The target was the FMN-binding split barrel domain of a general stress protein from Actinomycetes. Its binding site spanned several β-strands and the helical segments and loops beside them, and the binder was an antibody Fv.

Target sequence: MDKHTTPAEHAANLDDLIKGQRFVMFTTRDADGALTSRPMTIAEREESVFRFITQGDNDVSTQSDGQQVNLSLMDGSAYVSMSGTGRVERDTAKKRELWNRIQEAYAGDAEDPANVILEVNVNTAEYWDGGSQVATLIGLAKAAVTGERPDQGEHGTVQL

Starting Fv: VH: QVQLVQSGAEVKKPGASVKVSCKASGYVSTLNFVNWMRQAPGQGLEWMGWIVAKDNSTTYADKFQGRVTFTLDTSISTAYMELSRLRSDDTAVYYCARPMVSIGFVLQYWGQGTLVTVSS VL: DVVMTQSPLSLPVTLGQPASISCRSSQSLLDSNGFNFLHWYLQKPGQSPQLLIYLASNRASGVPDRFSGSGSGTDFTLKISRVEAEDVGVYYCMQVFELPYTFGQGTKLEIK

In silico complex, binder last:
Amino acid sequence: MDKHTTPAEHAANLDDLIKGQRFVMFTTRDADGALTSRPMTIAEREESVFRFITQGDNDVSTQSDGQQVNLSLMDGSAYVSMSGTGRVERDTAKKRELWNRIQEAYAGDAEDPANVILEVNVNTAEYWDGGSQVATLIGLAKAAVTGERPDQGEHGTVQL
Amino acid sequence: QVQLVQSGAEVKKPGASVKVSCKASGYVSTLNFVNWMRQAPGQGLEWMGWIVAKDNSTTYADKFQGRVTFTLDTSISTAYMELSRLRSDDTAVYYCARPMVSIGFVLQYWGQGTLVTVSS
Amino acid sequence: DVVMTQSPLSLPVTLGQPASISCRSSQSLLDSNGFNFLHWYLQKPGQSPQLLIYLASNRASGVPDRFSGSGSGTDFTLKISRVEAEDVGVYYCMQVFELPYTFGQGTKLEIK
């Protein structure tokens, strides 16, 4: 257990794991209550908000709007799990703004009404490195500011 | 409803050039990232390269470097592939394809193909 | 260039029976994030290729659940749990791990 790592250092470590990632596994709950996952390209991350471009009538969009979702990813031996709330944004002006900011060449056409921004506002993140859980962070951007120390045992999950 | 519609079949002599068009149809739609493939008769698929709408950058497979040019006219949602100095082994069906909206290297939408026949 | 090798190249199958197609790459297609950059396509007679499976194991929209993909690294498998008449065609694996993108030779599935 690394009791010398501050909450701000944990937030920075988590940020380093996330900022190099192009994809997440995006988990939603379907109409039957089953959890399903598919890969999704991260179009943009702004603090605790992750933005995806997708089609508004597909399963991931319909199952995410106003619902709890999970984003997970890995980098080598490190793993990240993020829980948050999804929201579908359809406003064309907001789509144009995102299109102009993103570097992803394959992003859809902002003018196509079938394309939407799927936003996930992450409120909890957990990460593991080297096979052991390292930290749980509440509000990714806020964790870097609060200075609050995670309550970690040797091998345990800290819940909100 | 969204389709990629390619120009019609072409017959060319060796040494000529061919220009194949690929137009997105349906509601308002812009080609954002277009890949080109070809398939010789009775053979498998071969990737030729891509063009990116955002900055008009192109990437060509080495085999076609110097003979192929991709262009994109976003105002009419049309991509073009021009192959010059044609030879008989360029006889193939040429396909345009674009990616899934959520993942840019997963080519989900393909044109119907354009047969280019190069014969002497 | 990454060489993609499919087997078998010809696959006669009795209607209603399972089918399995192998794809092997000359190098690993697994990235550091745990994704395998391998897709499966079906080209039905007289048609353009249609996407079946992307990133090794994810079914494309509209693809029946009798199709599944598995494998990692250099070895990948496409399975059809119960072959139907509409499944006839040539199956291709495609790597998108590095340029140039490359395809397997194709596996022709026929009803015997």
């Amino acid at each position: 257990m690394d009791k010398h790592t501050t909450p701000a250092e944990h937030a920075a470590n988590l940020d380093d794991l996330i900022k190099g990632q192009r994809f997440v596994m995006f988990t939603t709950r379907d109409a039957d209550g089953a959890l399903t996952s598919r890969p999704m390209t991260i179009a943009e991350r702004e603090e605790s908000v992750f933005r995806f471009i997708t089609q508004g009538d597909n399963d991931v969009s319909t199952q995410s709007d106003g619902q709890q979702v999970n984003l997970s990813l890995m980098d080598g031996s490190a793993y990240v799990s993020m829980s948050g709330t999804g929201r579908v944004e359809r406003d064309t002006a907001k789509k144009r703004e995102l299109w102009n900011r993103i570097q992803e060449a394959y992003a859809g056409d902002a003018e196509d009404p079938a394309n939407v921004i799927l936003e996930v506002n992450v409120n909890t993140a957990e990460y593991w490195d080297g096979g052991s859980q390292v930290a749980t962070l509440i509000g990714l951007a806020k964790a870097a500011v609060t200075g609050e120390r995670p309550d970690q045992g040797e091998h345990g999950t800290v819940q909100l | 409803q969204v389709q990629l519609v390619q120009s019609g079949a072409e017959v060319k002599k060796p040494g000529a050039s061919v220009k194949v068009s690929c137009k997105a149809s349906g509601y308002v739609s812009t080609l954002n990232f277009v890949n080109w493939m070809r398939q010789a008769p009775g053979q498998g698929l071969e990737w030729m390269g891509w063009i990116v709408a955002k900055d008009n950058s192109t990437t060509y497979a080495d085999k076609f470097q110097g003979r192929v040019t991709f262009t994109l006219d976003t105002s009419i949602s049309t991509a073009y592939m021009e192959l010059s100095r044609l030879r008989s082994d360029d006889t193939a069906v040429y396909y345009c394809a674009r990616p899934m909206v959520s993942i840019g290297f997963v080519l989900q939408y393909w044109g119907q193909g354009t047969l280019v026949t190069v014969s002497s | 260039d990454v060489v993609m090798t499919q087997s078998p190249l010809s696959l006669p199958v009795t209607l209603g029976q399972p089918a399995s197609i192998s794809c092997r790459s000359s190098q690993s297609l697994l990235d550091s994030n745990g994704f395998n950059f391998l897709h499966w396509y079906l080209q039905k007679p007289g048609q353009s290729p249609q996407l079946l499976i992307y990133l090794a194991s994810n079914r494309a929209s509209g693809v029946p659940d009798r199709f599944s993909g598995s494998g990692s690294g250099t070895d990948f498998t496409l399975k059809i749990s119960r072959v139907e008449a509409e499944d006839v065609g040539v199956y291709y694996c495609m790597q998108v791990f590095e340029l140039p993108y490359t395809f397997g030779q194709g596996t022709k599935l026929e009803i015997k």

Binder residues carry the prefix H: (heavy chain) or L: (light chain), and target residues have none. Numbering is sequential along each chain rather than by an antibody scheme. All structures and effects on binding were predicted by a model, not measured.

At the start, CDR-H3 lay against P39, M40, T41, I53 and T54, while CDR-H1 and CDR-H2 met the stretch from I102 to D109. The light chain gathered around F23 and P39. Each variant was compared with the template, meaning the best design up to that point.

## Variant 1: H:S102T

In CDR-H3, H:S102 rested against M40 and hydrogen-bonded to T41 through its backbone. Threonine was predicted to weaken binding. No reliable pose emerged, but a branch so near the main chain may have disturbed the bonds to T41.

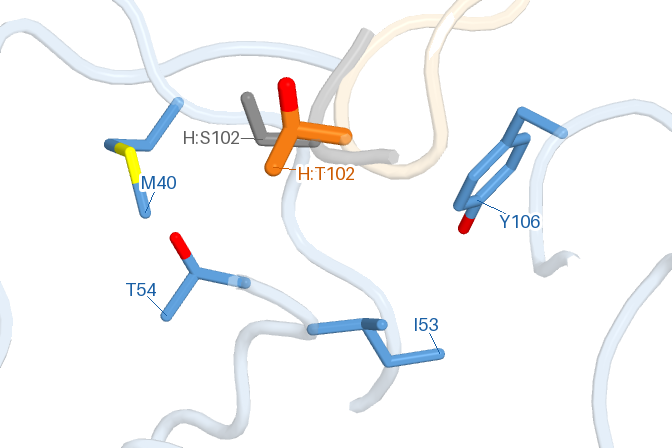
H:S102T is shown with M40, I53, T54 and Y106, with the old side chain gray, the new one orange and target residues blue. In every panel, a dashed line is a polar contact in that particular model; a bond that most other predictions lack is treated as absent in the text.

## Variant 2: H:S102Y

The same serine, beside M40 and T41, became tyrosine. This variant was predicted to bind far more weakly. Its placement was uncertain, though a broad, rigid ring plausibly could not fit against the strands.

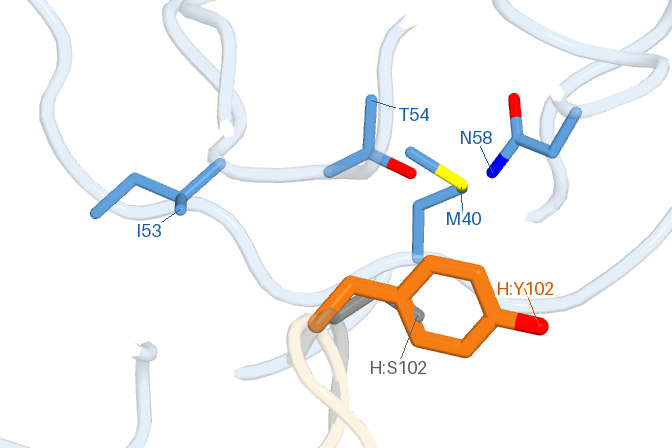
H:S102Y is shown with M40, I53, T54 and N58.

## Variant 3: H:V101D

Aspartate replaced H:V101, a CDR-H3 residue nestled against I53, T54 and N115. The edit was predicted to weaken binding greatly. The model gave no dependable pose, but burying a charge where a nonpolar group had sat was probably costly.

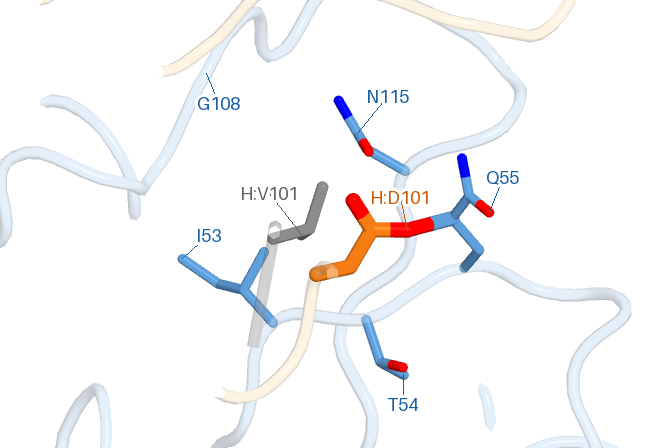
H:V101D appears among I53, T54, Q55 and N115.

## Variant 4: H:F105L

H:F105 in CDR-H3, whose ring lay against F23, became leucine. Predicted binding was about the same, and the template was kept. The leucine only grazed R22, suggesting that the ring contact offered little net benefit.

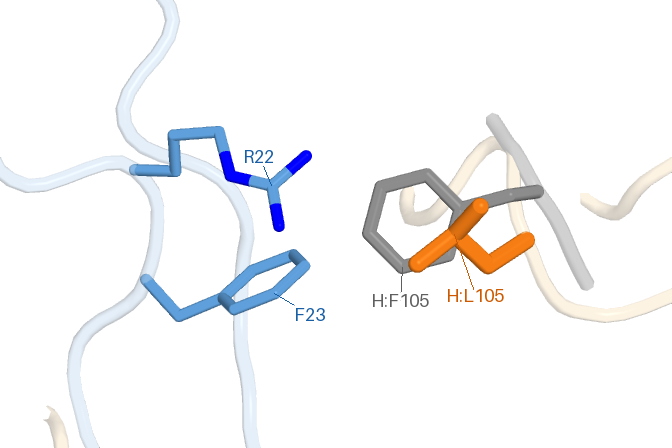
H:F105L appears beside R22 and F23.

## Variant 5: H:K54G + H:G104Y

H:K54 in CDR-H2 hydrogen-bonded to the backbone of I102, and H:G104 in CDR-H3 just reached Y106. With glycine and tyrosine in their respective places, the Fv was predicted to bind much more weakly. No trustworthy pose showed why. The lost lysine bond, crowding by the tyrosine, or both could have been responsible.

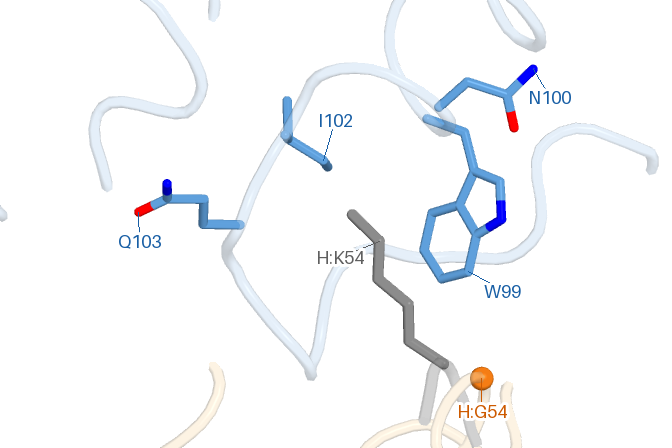
H:K54G, laid onto the template's pose, is shown with W99, N100, I102 and Q103.

## Variant 6: H:V101L

Leucine added a carbon at H:V101, next to I53, T54 and N115. Binding was predicted to weaken sharply. The complex could not be modelled with confidence, but since leucine is also nonpolar, the position seemed to depend on valine's compact shape.

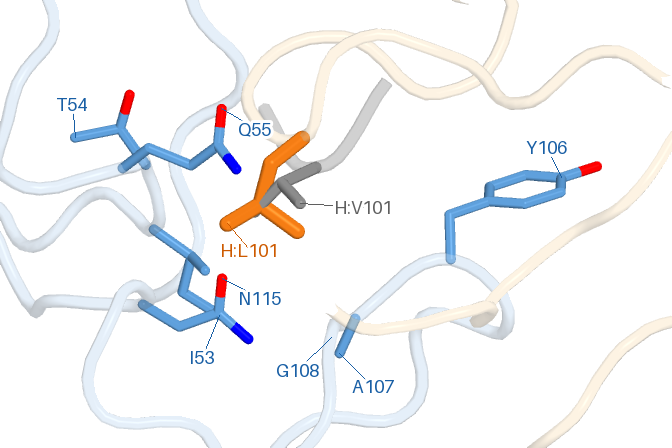
H:V101L is drawn with I53, T54, Y106 and N115.

## Variant 7: L:F35P

L:F35 in CDR-L1, which covered F23, M25 and P39, was changed to proline. The variant was predicted to bind far more weakly and had no clear pose. Proline probably left this hydrophobic patch uncovered and may also have distorted the loop.

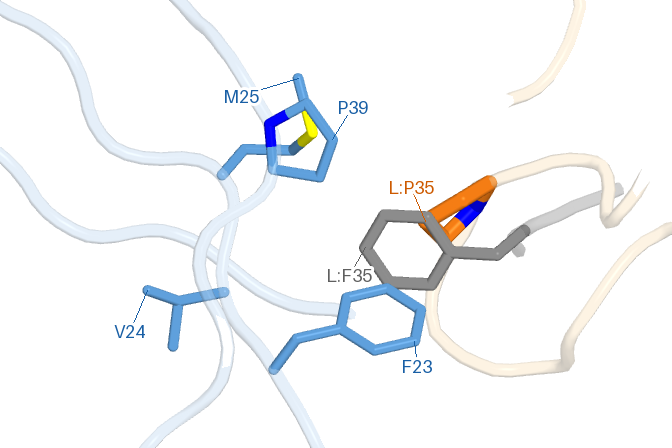
L:F35P is shown against F23, V24, M25 and P39.

## Variant 8: L:S32K + L:N58R

Lysine replaced L:S32 in CDR-L1, whose backbone bonded to that of G76, and arginine replaced L:N58 in CDR-L2, which touched P39. Together they were predicted to weaken binding severely. The pose was unresolved. Added bulk or positive charge near R22 and R38 might have hurt, but neither edit was tried alone.

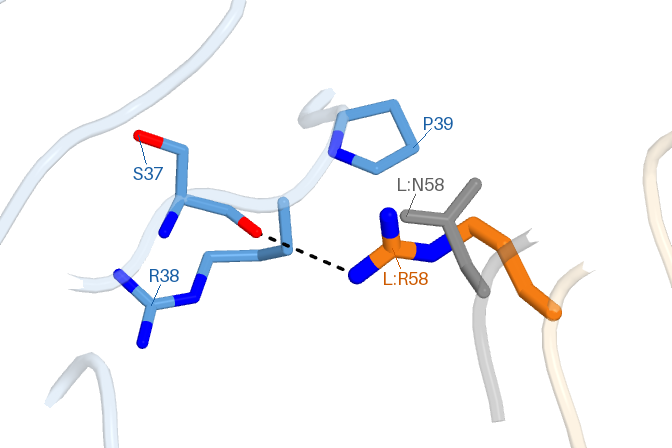
L:N58R is drawn with S37, R38 and P39.

## Variant 9: H:S102E

Glutamate took the place of the serine that contacted M40 and T41. This variant was predicted to bind more tightly and became the template.

H:E102 kept the M40 contact and a backbone bond to T41, lay along T54, and hydrogen-bonded to T54 and N58 of the target. Elsewhere, H:N32 gained a bond to the A105 backbone and H:V101 lost contact with N115. Flexible and unbranched near its base, glutamate could probably reach polar partners through a space that suited neither threonine nor tyrosine.

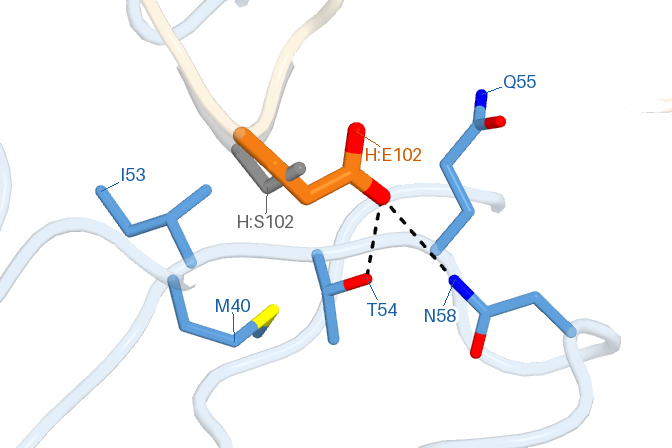
H:S102E appears with M40, T54, Q55 and N58.

## Variant 10: H:V28T

H:V28 in CDR-H1, which brushed D112, became the similarly shaped but polar threonine. Predicted binding hardly moved, so the edit was dropped. Threonine made only glancing contact with D109 and D112, apparently finding no firm partner for its hydroxyl.

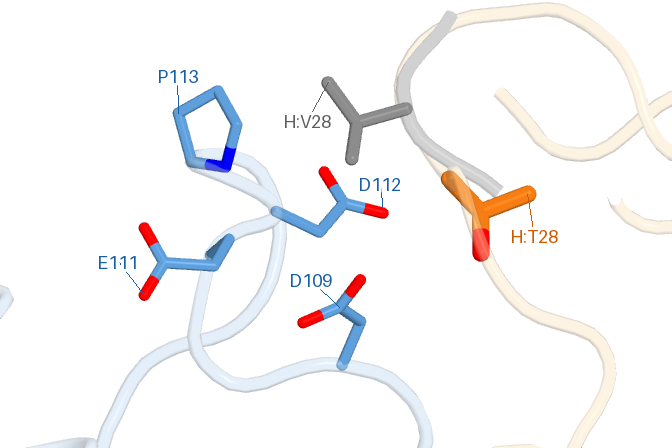
H:V28T is shown near D109, E111, D112 and P113.

## Variant 11: H:G104A + L:N33Q

H:G104, at the fringe of Y106, became alanine. L:N33 in CDR-L1, hydrogen-bonded to Q21 and the M74 backbone, became glutamine. The pair was predicted to strengthen binding, and both edits entered the template.

The new methyl group sat against Y106. L:Q33 kept the Q21 bond, also lay along that residue, and traded the M74 backbone for those of R22 and F23. L:S32 gained a bond to D75, while H:N32 lost its bond to A105. Filling a small gap and extending the amide's reach could each have helped, but their shares could not be separated.

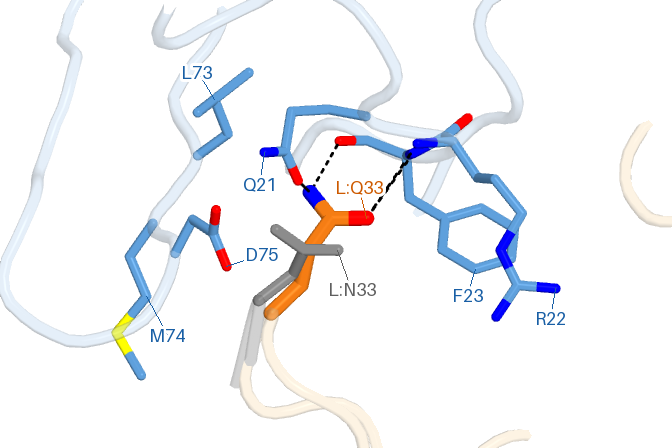
L:N33Q is drawn with Q21, R22, F23, M74 and D75.

## Variant 12: L:Y54R

The framework residue L:Y54, which leaned on P39, was replaced by arginine. The result was predicted to bind much more weakly. Arginine only skimmed R38 and P39, although L:N58 gained contact with R38. Aromatic rings pair well with proline, and the edit probably sacrificed that fit while bringing a like charge near R38.

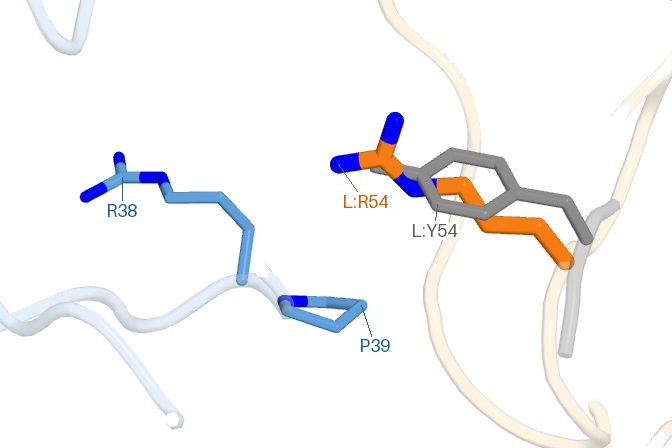
L:Y54R appears beside R38 and P39.

## Variant 13: H:F33L

H:F33 in CDR-H1 had met Y106 at the start but had no consistent target contact in this template. Leucine left predicted binding essentially unchanged and was not kept. It too lacked a stable contact, suggesting that the ring was dispensable here.

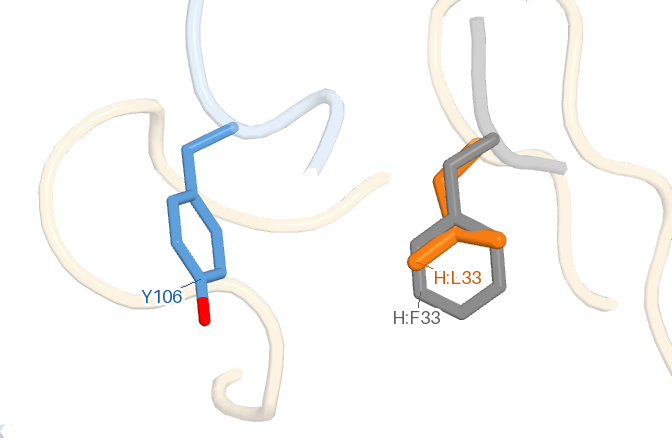
H:F33L is shown with Y106.

## Variant 14: H:Y27L + H:V101S

Leucine replaced H:Y27 in CDR-H1, which rested on P113, and serine replaced H:V101, which contacted I53 and T54. The combination was predicted to weaken binding.

H:L27 scarcely reached D112, and H:S101 exchanged valine's contacts for a hydrogen bond to N115. H:E102 lost M40, and H:I103 took over from H:F105 against F23. Reduced nonpolar contact at either edited position could explain the result.

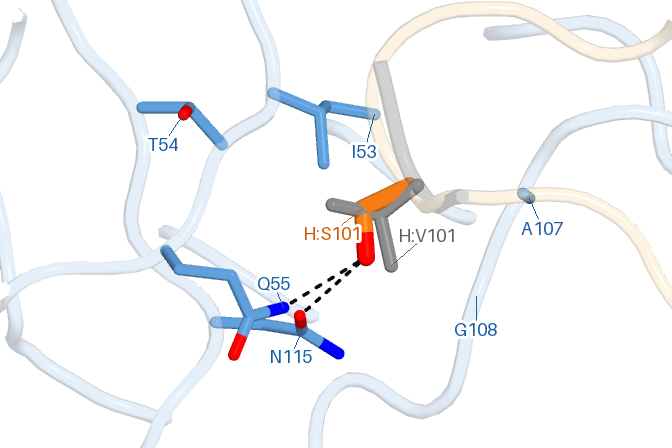
H:V101S is drawn with I53, T54, Q55 and N115.

## Variant 15: H:Y109I

H:Y109, at the end of CDR-H3, lightly touched Q55. With isoleucine there, the Fv was predicted to bind about as tightly, and the template stood. The new residue made no lasting contact, consistent with a position at the rim of the interface.

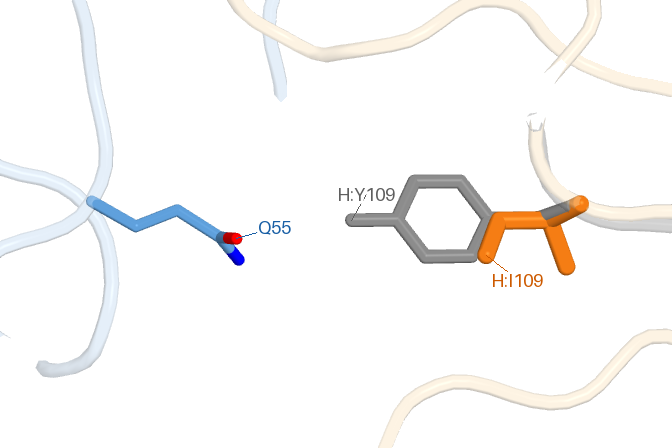
H:Y109I is shown with Q55.

## Variant 16: H:F105L

H:F105, still against F23, was again changed to leucine, now in a template carrying H:S102E + H:G104A + L:N33Q. Here the edit was predicted to strengthen binding and was carried forward.

Leucine itself only grazed R22 and F23, but H:I103 gained contact with F23. The smaller side chain may have let the edited loop settle closer. Since the same edit was neutral in variant 4, its value appeared to depend on the intervening edits.

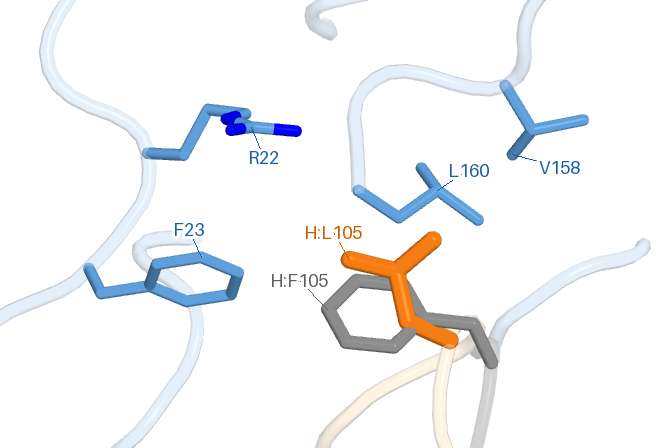
H:F105L appears with R22, F23, V158 and L160.

## Variant 17: H:A53D

H:A53 in CDR-H2, which had no regular target partner, became aspartate. No clear change in binding was predicted, and alanine stayed. Aspartate did not engage the target either, so its charge probably remained in solvent. Neighbouring H:K54 gained a bond to the W99 backbone and contact with Q103, without evident benefit.

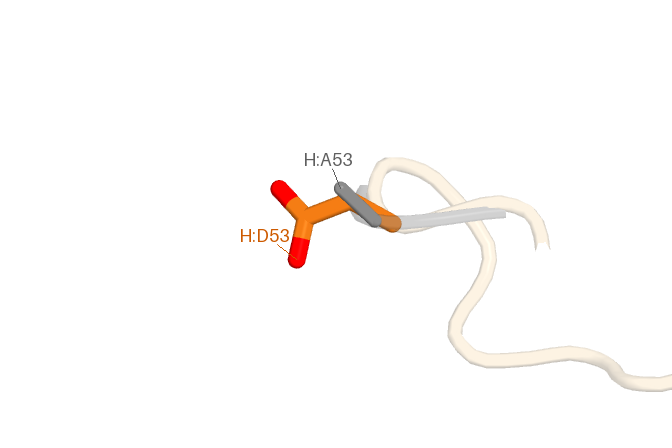
H:A53D is shown with no target residue near enough to draw.

## Best design

Variant 16, carrying H:S102E + H:G104A + H:F105L + L:N33Q, ranked highest. It was predicted to bind far more tightly than the starting Fv, and its interface was modelled with confidence.

Final Fv: VH: QVQLVQSGAEVKKPGASVKVSCKASGYVSTLNFVNWMRQAPGQGLEWMGWIVAKDNSTTYADKFQGRVTFTLDTSISTAYMELSRLRSDDTAVYYCARPMVEIALVLQYWGQGTLVTVSS VL: DVVMTQSPLSLPVTLGQPASISCRSSQSLLDSQGFNFLHWYLQKPGQSPQLLIYLASNRASGVPDRFSGSGSGTDFTLKISRVEAEDVGVYYCMQVFELPYTFGQGTKLEIK

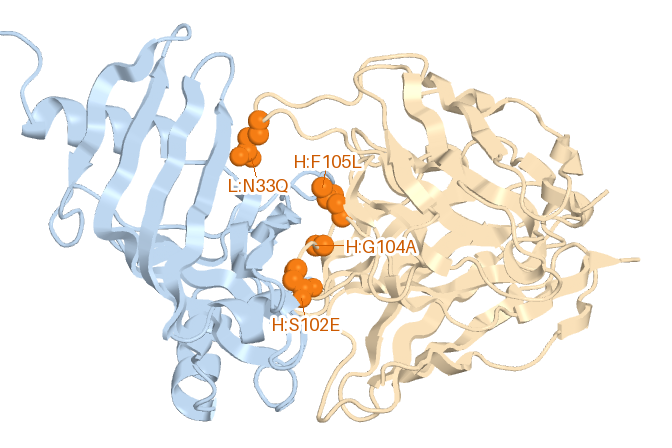
The final complex is shown with the target pale blue, the binder pale orange and side chains that differ from the start as orange spheres.

## What the predictions favored

The predictions favored a closely fitted CDR-H3. That meant compact H:V101 against T54, and long, flexible H:E102 lying on M40, bonding to T54 and N58, and holding T41 through its backbone. Hydrophobic H:I103 bridged F23 and P39, and small H:A104 met Y106. Leucine was preferred at H:105 only once the other edits were present.

On the light chain, the favored design kept aromatic L:F35 over F23, M25 and P39, and aromatic L:Y54 on P39 alongside L:L55 and L:N58. Polar contacts bordered this patch: the L:Q33 amide bonded to the R22 and F23 backbone, and L:D31 formed a salt bridge with R22. L:Q33 and H:A104 were supported only as a pair.

The changes to avoid were charge or extra length at H:101, a β-branch or large ring at H:102, proline at L:35 and arginine at L:54. The pairs H:K54G + H:G104Y, L:S32K + L:N58R and H:Y27L + H:V101S were also disfavored, whereas single edits at H:28, H:33, H:53 and H:109 made little predicted difference.